# Editing a minibinder against the phage-derived Gp49-like protein DUF891

The target was the phage-derived Gp49-like protein DUF891 from Sphingobacteriaceae.

Target sequence: MNFSLNKVVRLSGNEASVYAVTLEGQPTSVFDDFLAEYQEDYHDEVKDIVTRLRVIGHKTGAREQYFKPYEGKYGDLVCALYDDPDKKLRLYCVRFGGDCVILGGGGPKSKSIRAWQEDDNLREQAERMITVAKKIHARFKEGDLKWDAGFKDMIGNLTFLEEDDE

Starting minibinder: MRIELSARDPDDLADEIDRAVDDFIRRNGLGRLSASQLRDFFYSLASRAQRVFAAGDGFSADDVRRLSRYIFDNYERYDDERRRRR

Nothing here was measured: every structure and outcome is a computed prediction.

## Round 1: R65V

In a word, the prediction for R65V was worse, and by a wide margin. Arg65, on the binder's third helix, had only grazed the target's Lys141 and Glu142, yet the valine variant could not be placed reliably on the target. Such faint contacts don't explain the drop, though valine's poor fit in helices may have contributed. The starting sequence remained the working design.

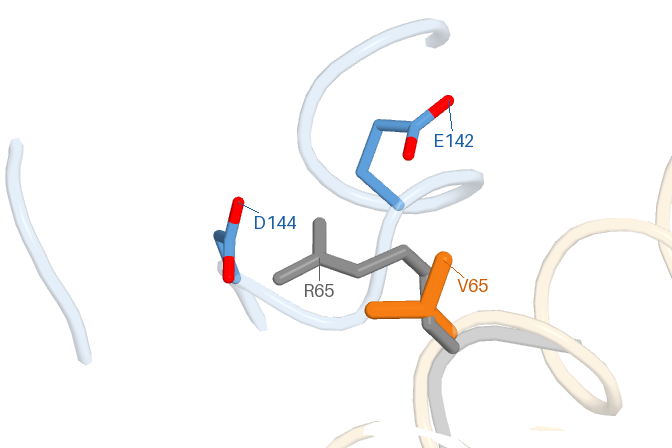
R65V laid onto the earlier pose near target Glu142 and Asp144, with the old side chain gray, the new one orange and target residues blue. Each close-up shows one of several predicted models, with close polar atoms joined by dashes; the text follows the consensus of the predictions, so the two can differ.

## Round 2: Q50W/R65H

As modelled, Q50W/R65H appeared neutral for binding. On the binder's second helix, Trp50 rested against the target's Lys146 just as glutamine had, while His65 made a hydrogen bond to the backbone of target Glu142. Elsewhere, binder Arg51 met target Ala149, and binder Ser36 lost its bond to target Arg95. Position 65 evidently did not require arginine, at least alongside Trp50. Neither edit was kept.

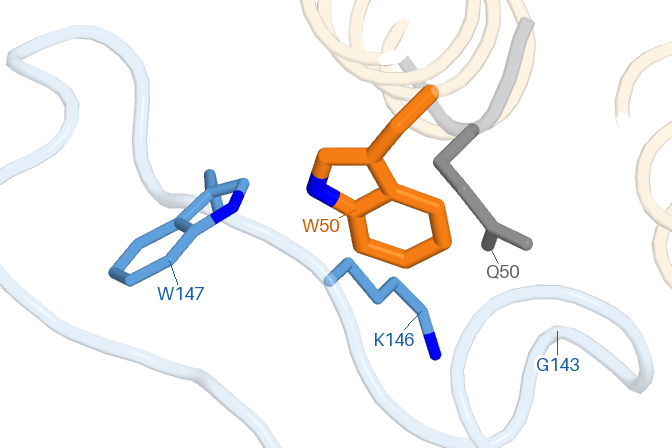
Q50W beside target Gly143, Lys146 and Trp147.

## Round 3: R39L/E76Y

The R39L/E76Y variant was predicted to bind far worse. Binder Arg39, on helix 2, had hydrogen-bonded to the target backbone at Asp76 and Arg95. Binder Glu76, on helix 3, had bonded to target His137 and formed a salt bridge with Lys141. Leucine's side chain cannot make hydrogen bonds and tyrosine has no charge, so either edit could have done the harm. No dependable complex emerged, and both were dropped.

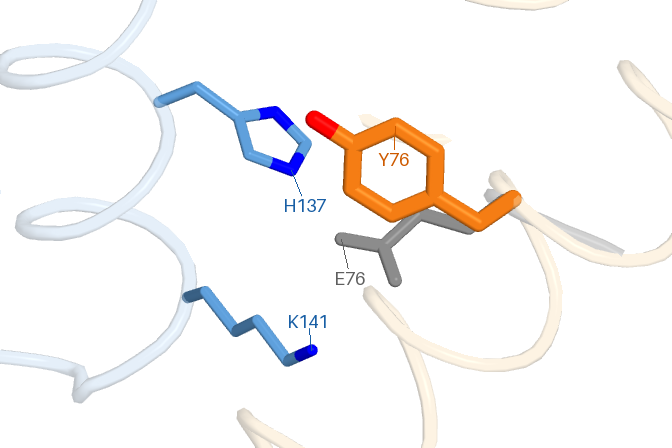
E76Y laid onto the earlier pose, with target His137 and Lys141.

## Round 4: S47R

Judged against the working design, the S47R variant's predicted hold was firmer. Ser47, on the binder's second helix, had simply leaned on target Phe151. Arginine kept that contact, lay against Trp147 and formed a salt bridge with Asp99. A long side chain with a positive tip seemed well suited to this patch of the target, where aromatic rings sit beside an acid. S47R entered the working design.

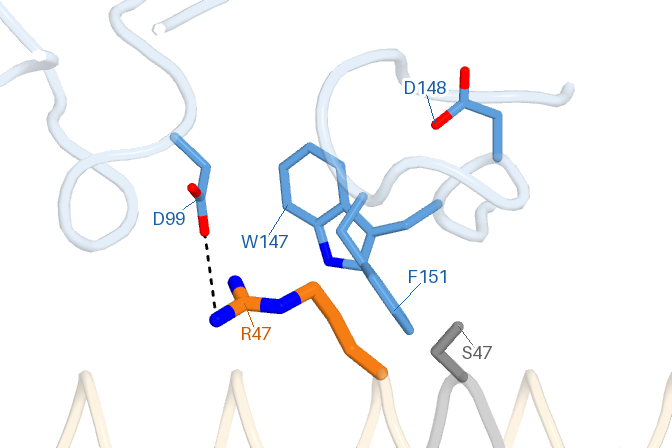
S47R among target Asp99, Trp147, Asp148 and Phe151.

## Round 5: R47Y/R83K

Under R47Y/R83K, the computed interaction was essentially unaffected. Binder Tyr47 gave up the salt bridge to target Asp99, but nestled against Trp147, Ala149 and Phe151 and hydrogen-bonded to the Ala149 backbone, which may have compensated. On helix 3, binder Lys83 preserved arginine's salt bridge to target Asp76. The working design kept both arginines.

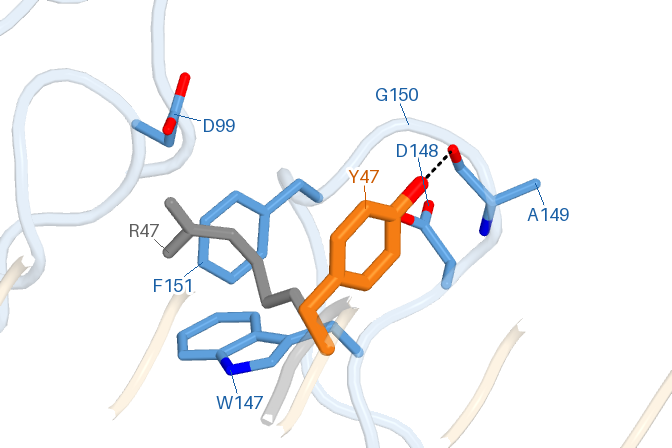
R47Y with target Asp99 and the stretch from Trp147 to Phe151.

## Round 6: F72I

F72I: a far worse binder, by prediction. Phe72, on the binder's third helix, had lain against the target's helical residues His137, Phe140 and Lys141. With isoleucine there, no convincing binding arrangement was found. A shorter, branched side chain probably could not cover the surface as a flat ring did, so Phe72 stayed.

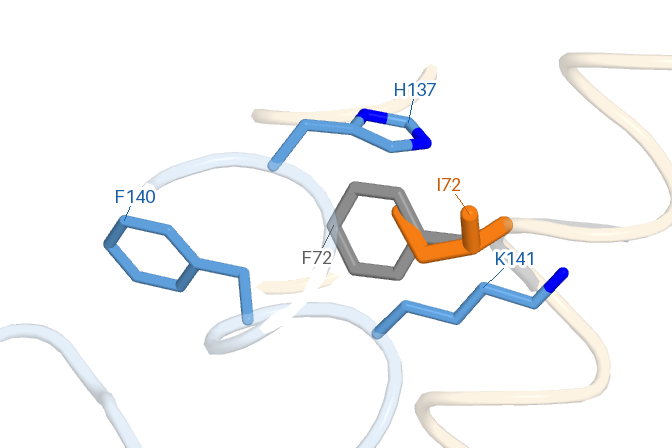
F72I laid onto the earlier pose, facing target His137, Phe140 and Lys141.

## Round 7: S68N/E76D

Summed up briefly, the prediction for S68N/E76D was far better. Ser68, on the binder's third helix, had only brushed the target, whereas Asn68 hydrogen-bonded to the backbone of target Phe140 and Lys141. The binder's new Asp76 kept glutamate's hydrogen bond to target His137 and salt bridge to Lys141, though it no longer packed against that lysine.

Binder Gln50 and Arg69 lost bonds to the target backbone, and binder Asp79 no longer sat near the like-charged target Asp76. The asparagine's bonds are a plausible source of the gain, but neither edit was tested alone. Both were carried forward.

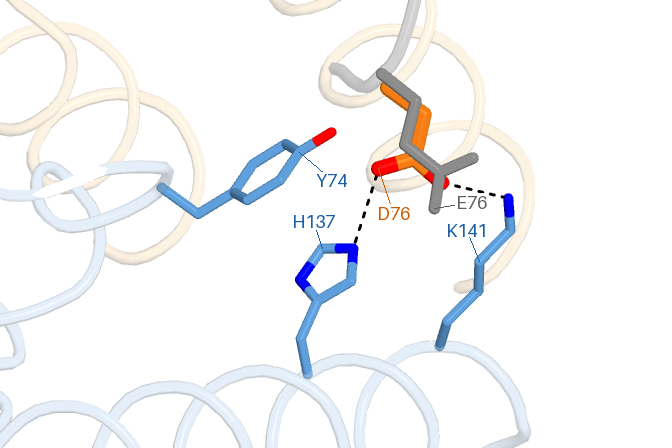
E76D near target Tyr74, His137 and Lys141.

## Round 8: D76N

In the calculations, D76N appeared to compromise binding severely. Asparagine at binder position 76 still hydrogen-bonded to target His137, but the salt bridge to Lys141 was gone. Because the two side chains are nearly the same size and shape, the result pointed to the negative charge as the thing that mattered. The aspartate was retained.

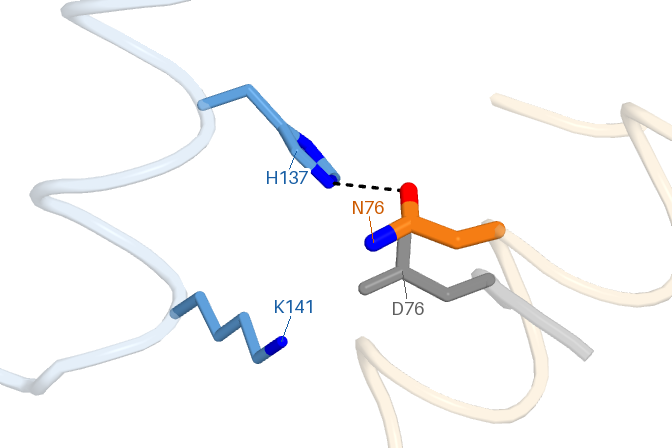
D76N with target His137 and Lys141.

## Round 9: Y43F/R47Q

The Y43F/R47Q variant was expected to bind worse. On the binder's second helix, Phe43 still touched target Phe96 and Phe140 but lacked the hydroxyl that had bonded to His137. Gln47 exchanged the salt bridge with target Asp99 for backbone bonds to Asp148 and Ala149 and a contact with Phe151. Binder Asp40 also lost its salt bridge to target Arg95. Any of these losses could have counted, and the pair was discarded.

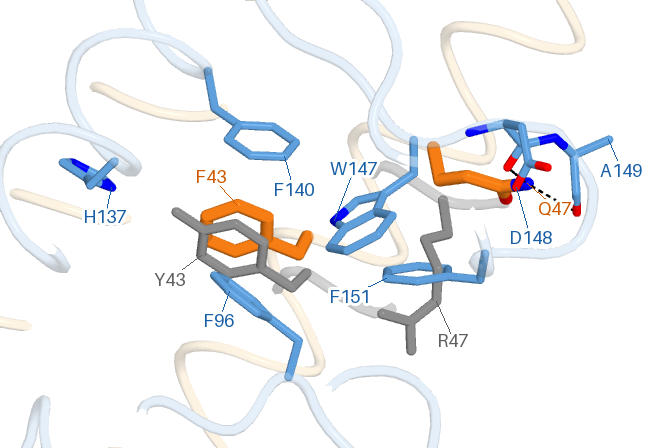
Y43F/R47Q among target Phe96, His137, Phe140, Trp147, Asp148, Ala149 and Phe151.

## Round 10: Q37M

Next to the working design, the Q37M variant's modelled grip was neither firmer nor looser. Position 37 lies on the binder's second helix, but neither glutamine nor methionine made lasting contact with the target, which likely explains the indifference. Gln37 remained.

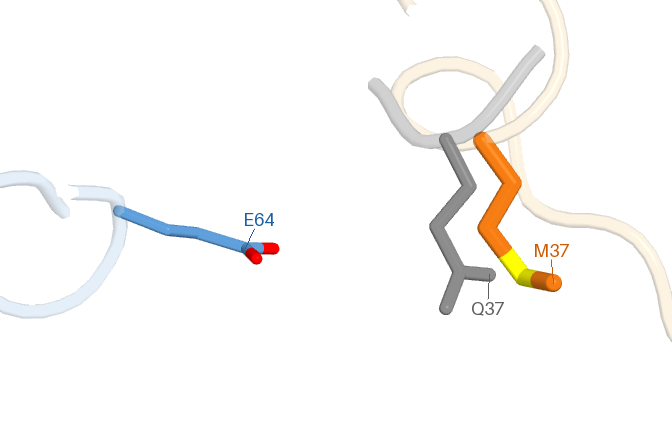
Q37M shown with target Glu64.

## Round 11: R39N

With R39N, interaction with the target was predicted to be favored. In the working design, binder Arg39 had come to rest on target Leu77 and bond to its backbone. Asn39 still touched Leu77 but bonded instead to the target's strand backbone at Arg95 and Gly97.

Binder Ser36 also reached target Glu64, although binder Asp40 lost its bond to Gly97 and binder Asp79 again approached target Asp76. A compact amide may match the exposed strand better than a long, charged side chain. R39N joined the working design.

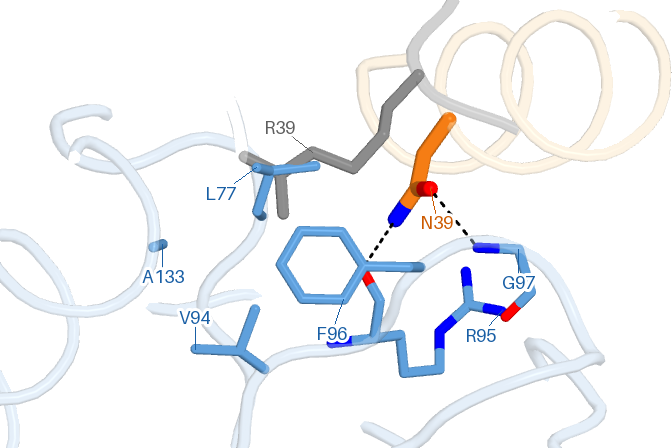
R39N beside target Leu77, Arg95, Phe96 and Gly97.

## Round 12: Y75Q

Y75Q: a weaker predicted binder. Glutamine at this helix 3 position contacted target His137, as tyrosine had. Further off, however, binder Asn39 lost its backbone bonds to target Arg95 and Gly97, while binder Asp40 regained its bond to Gly97. The large ring may have helped seat the binder as a whole, and Tyr75 was kept.

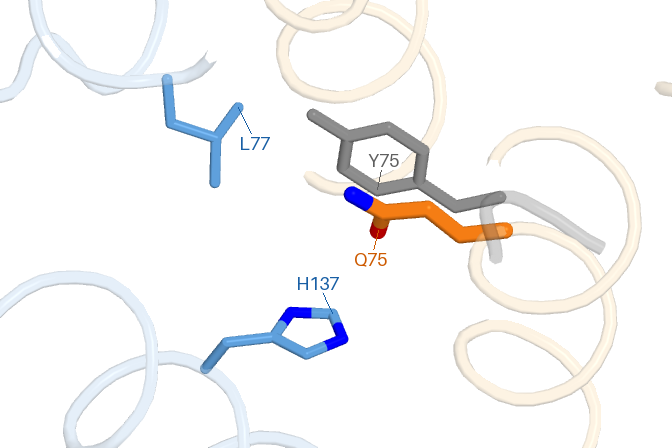
Y75Q with target Leu77 and His137.

## Round 13: F72Y

One word covered the prediction for F72Y: neutral. Binder Tyr72 lay across target His137, Phe140 and Lys141 just as phenylalanine had, though binder Asn68 and Arg69 lost their contacts with Lys141. Together with the isoleucine result, this suggested that the aromatic ring was what counted. The edit was not adopted.

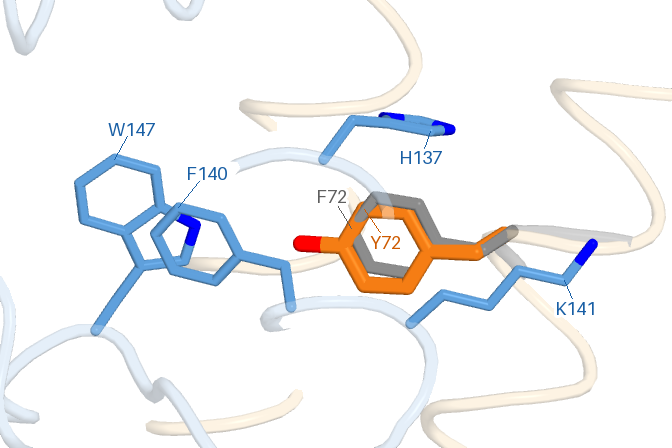
F72Y facing target His137, Phe140, Lys141 and Trp147.

## Round 14: S36N

According to the prediction, S36N appeared to leave binding about where it was. On the binder's second helix, Asn36 kept serine's contact with target Glu64 and added a hydrogen bond to Arg95, while binder Gln50 bonded to the backbone of target Trp147. Hydrogen bonds often merely replace ones made with water, which may be why these brought no clear gain. Ser36 stayed.

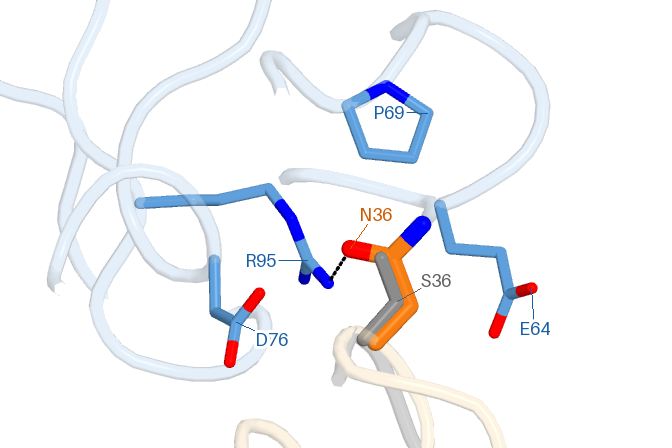
S36N near target Glu64, Pro69, Asp76 and Arg95.

## Round 15: N68Q

The N68Q variant was computed to bind about equally well. The longer amide kept the bond to the backbone of target Phe140 and switched from Lys141 to Leu145. Other contacts shuffled, with binder Tyr43 and Gln50 gaining some at target Trp147 and binder Arg69 leaving Lys141. Either amide seemed able to engage this backbone, and the working design kept Asn68.

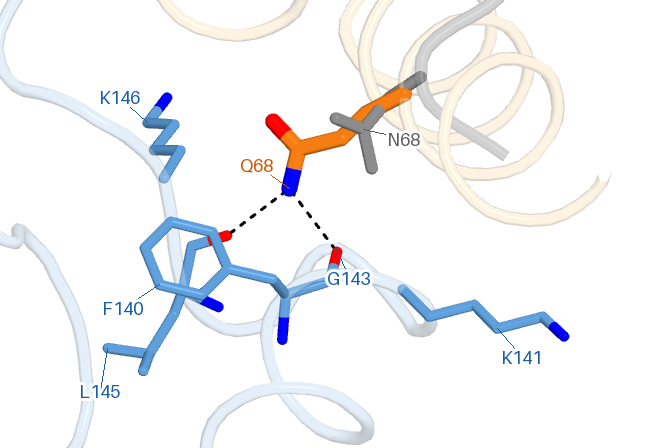
N68Q with target Phe140, Lys141, Gly143, Leu145 and Lys146.

## Round 16: Y75H/R82Y

Compared with the working design, the Y75H/R82Y variant's predicted hold was looser. Binder His75 still touched target His137, but further along helix 3, Tyr82 lost arginine's salt bridge to target Asp76 and found no stable partner. Binder Asn39 again lost its backbone bonds, echoing the earlier replacement of Tyr75. The blame could not be divided, and neither edit was kept.

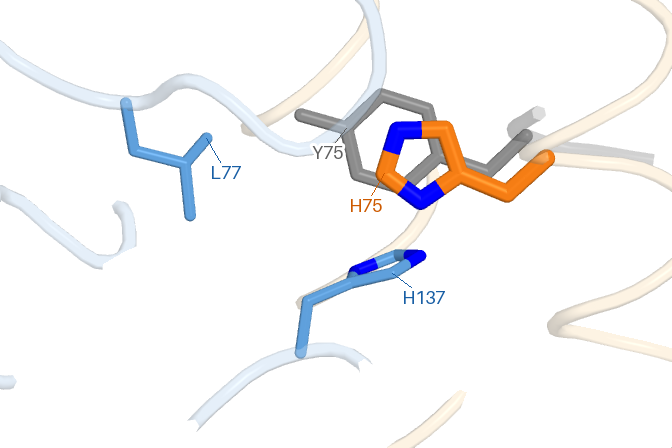
Y75H beside target Leu77 and His137.

## The resulting design: R39N/S47R/S68N/E76D

The best design overall carried R39N/S47R/S68N/E76D. It was predicted to bind far better than the starting minibinder, with a confidently modelled interface.

Final sequence: MRIELSARDPDDLADEIDRAVDDFIRRNGLGRLSASQLNDFFYSLARRAQRVFAAGDGFSADDVRRLNRYIFDNYDRYDDERRRRR

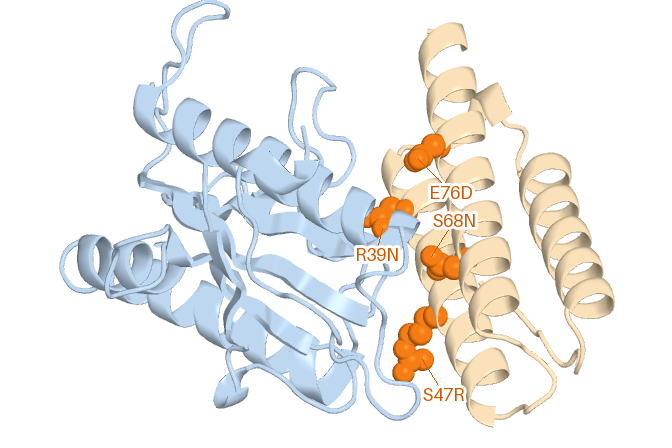
The whole final complex, with the target pale blue, the binder pale orange and the side chains that differ from the start as orange spheres.

## What this target wants from a binder

The predictions favor an aromatic center, with binder positions 43, 72 and 75 gathered around the target helix bearing His137, Phe140 and Lys141. Position 72 accepted phenylalanine or tyrosine. Tyrosine fared best at 43 and 75, although 43 was only changed alongside another edit.

Around that center, they favor matching charges, most clearly an acid at binder position 76 facing target Lys141. Arginine at 47 suited target Asp99 and Trp147, with tyrosine a possible alternative, and positive side chains at 82 and 83 paired with target Asp76. Where the target exposes backbone, amides did well: asparagine at binder position 39, and asparagine or glutamine at 68.

The predictions argue against valine at binder position 65, isoleucine at 72, glutamine at 75 and removing the charge at 76. The edits tried at 36, 37 and 50 offered no clear benefit, even where new contacts appeared.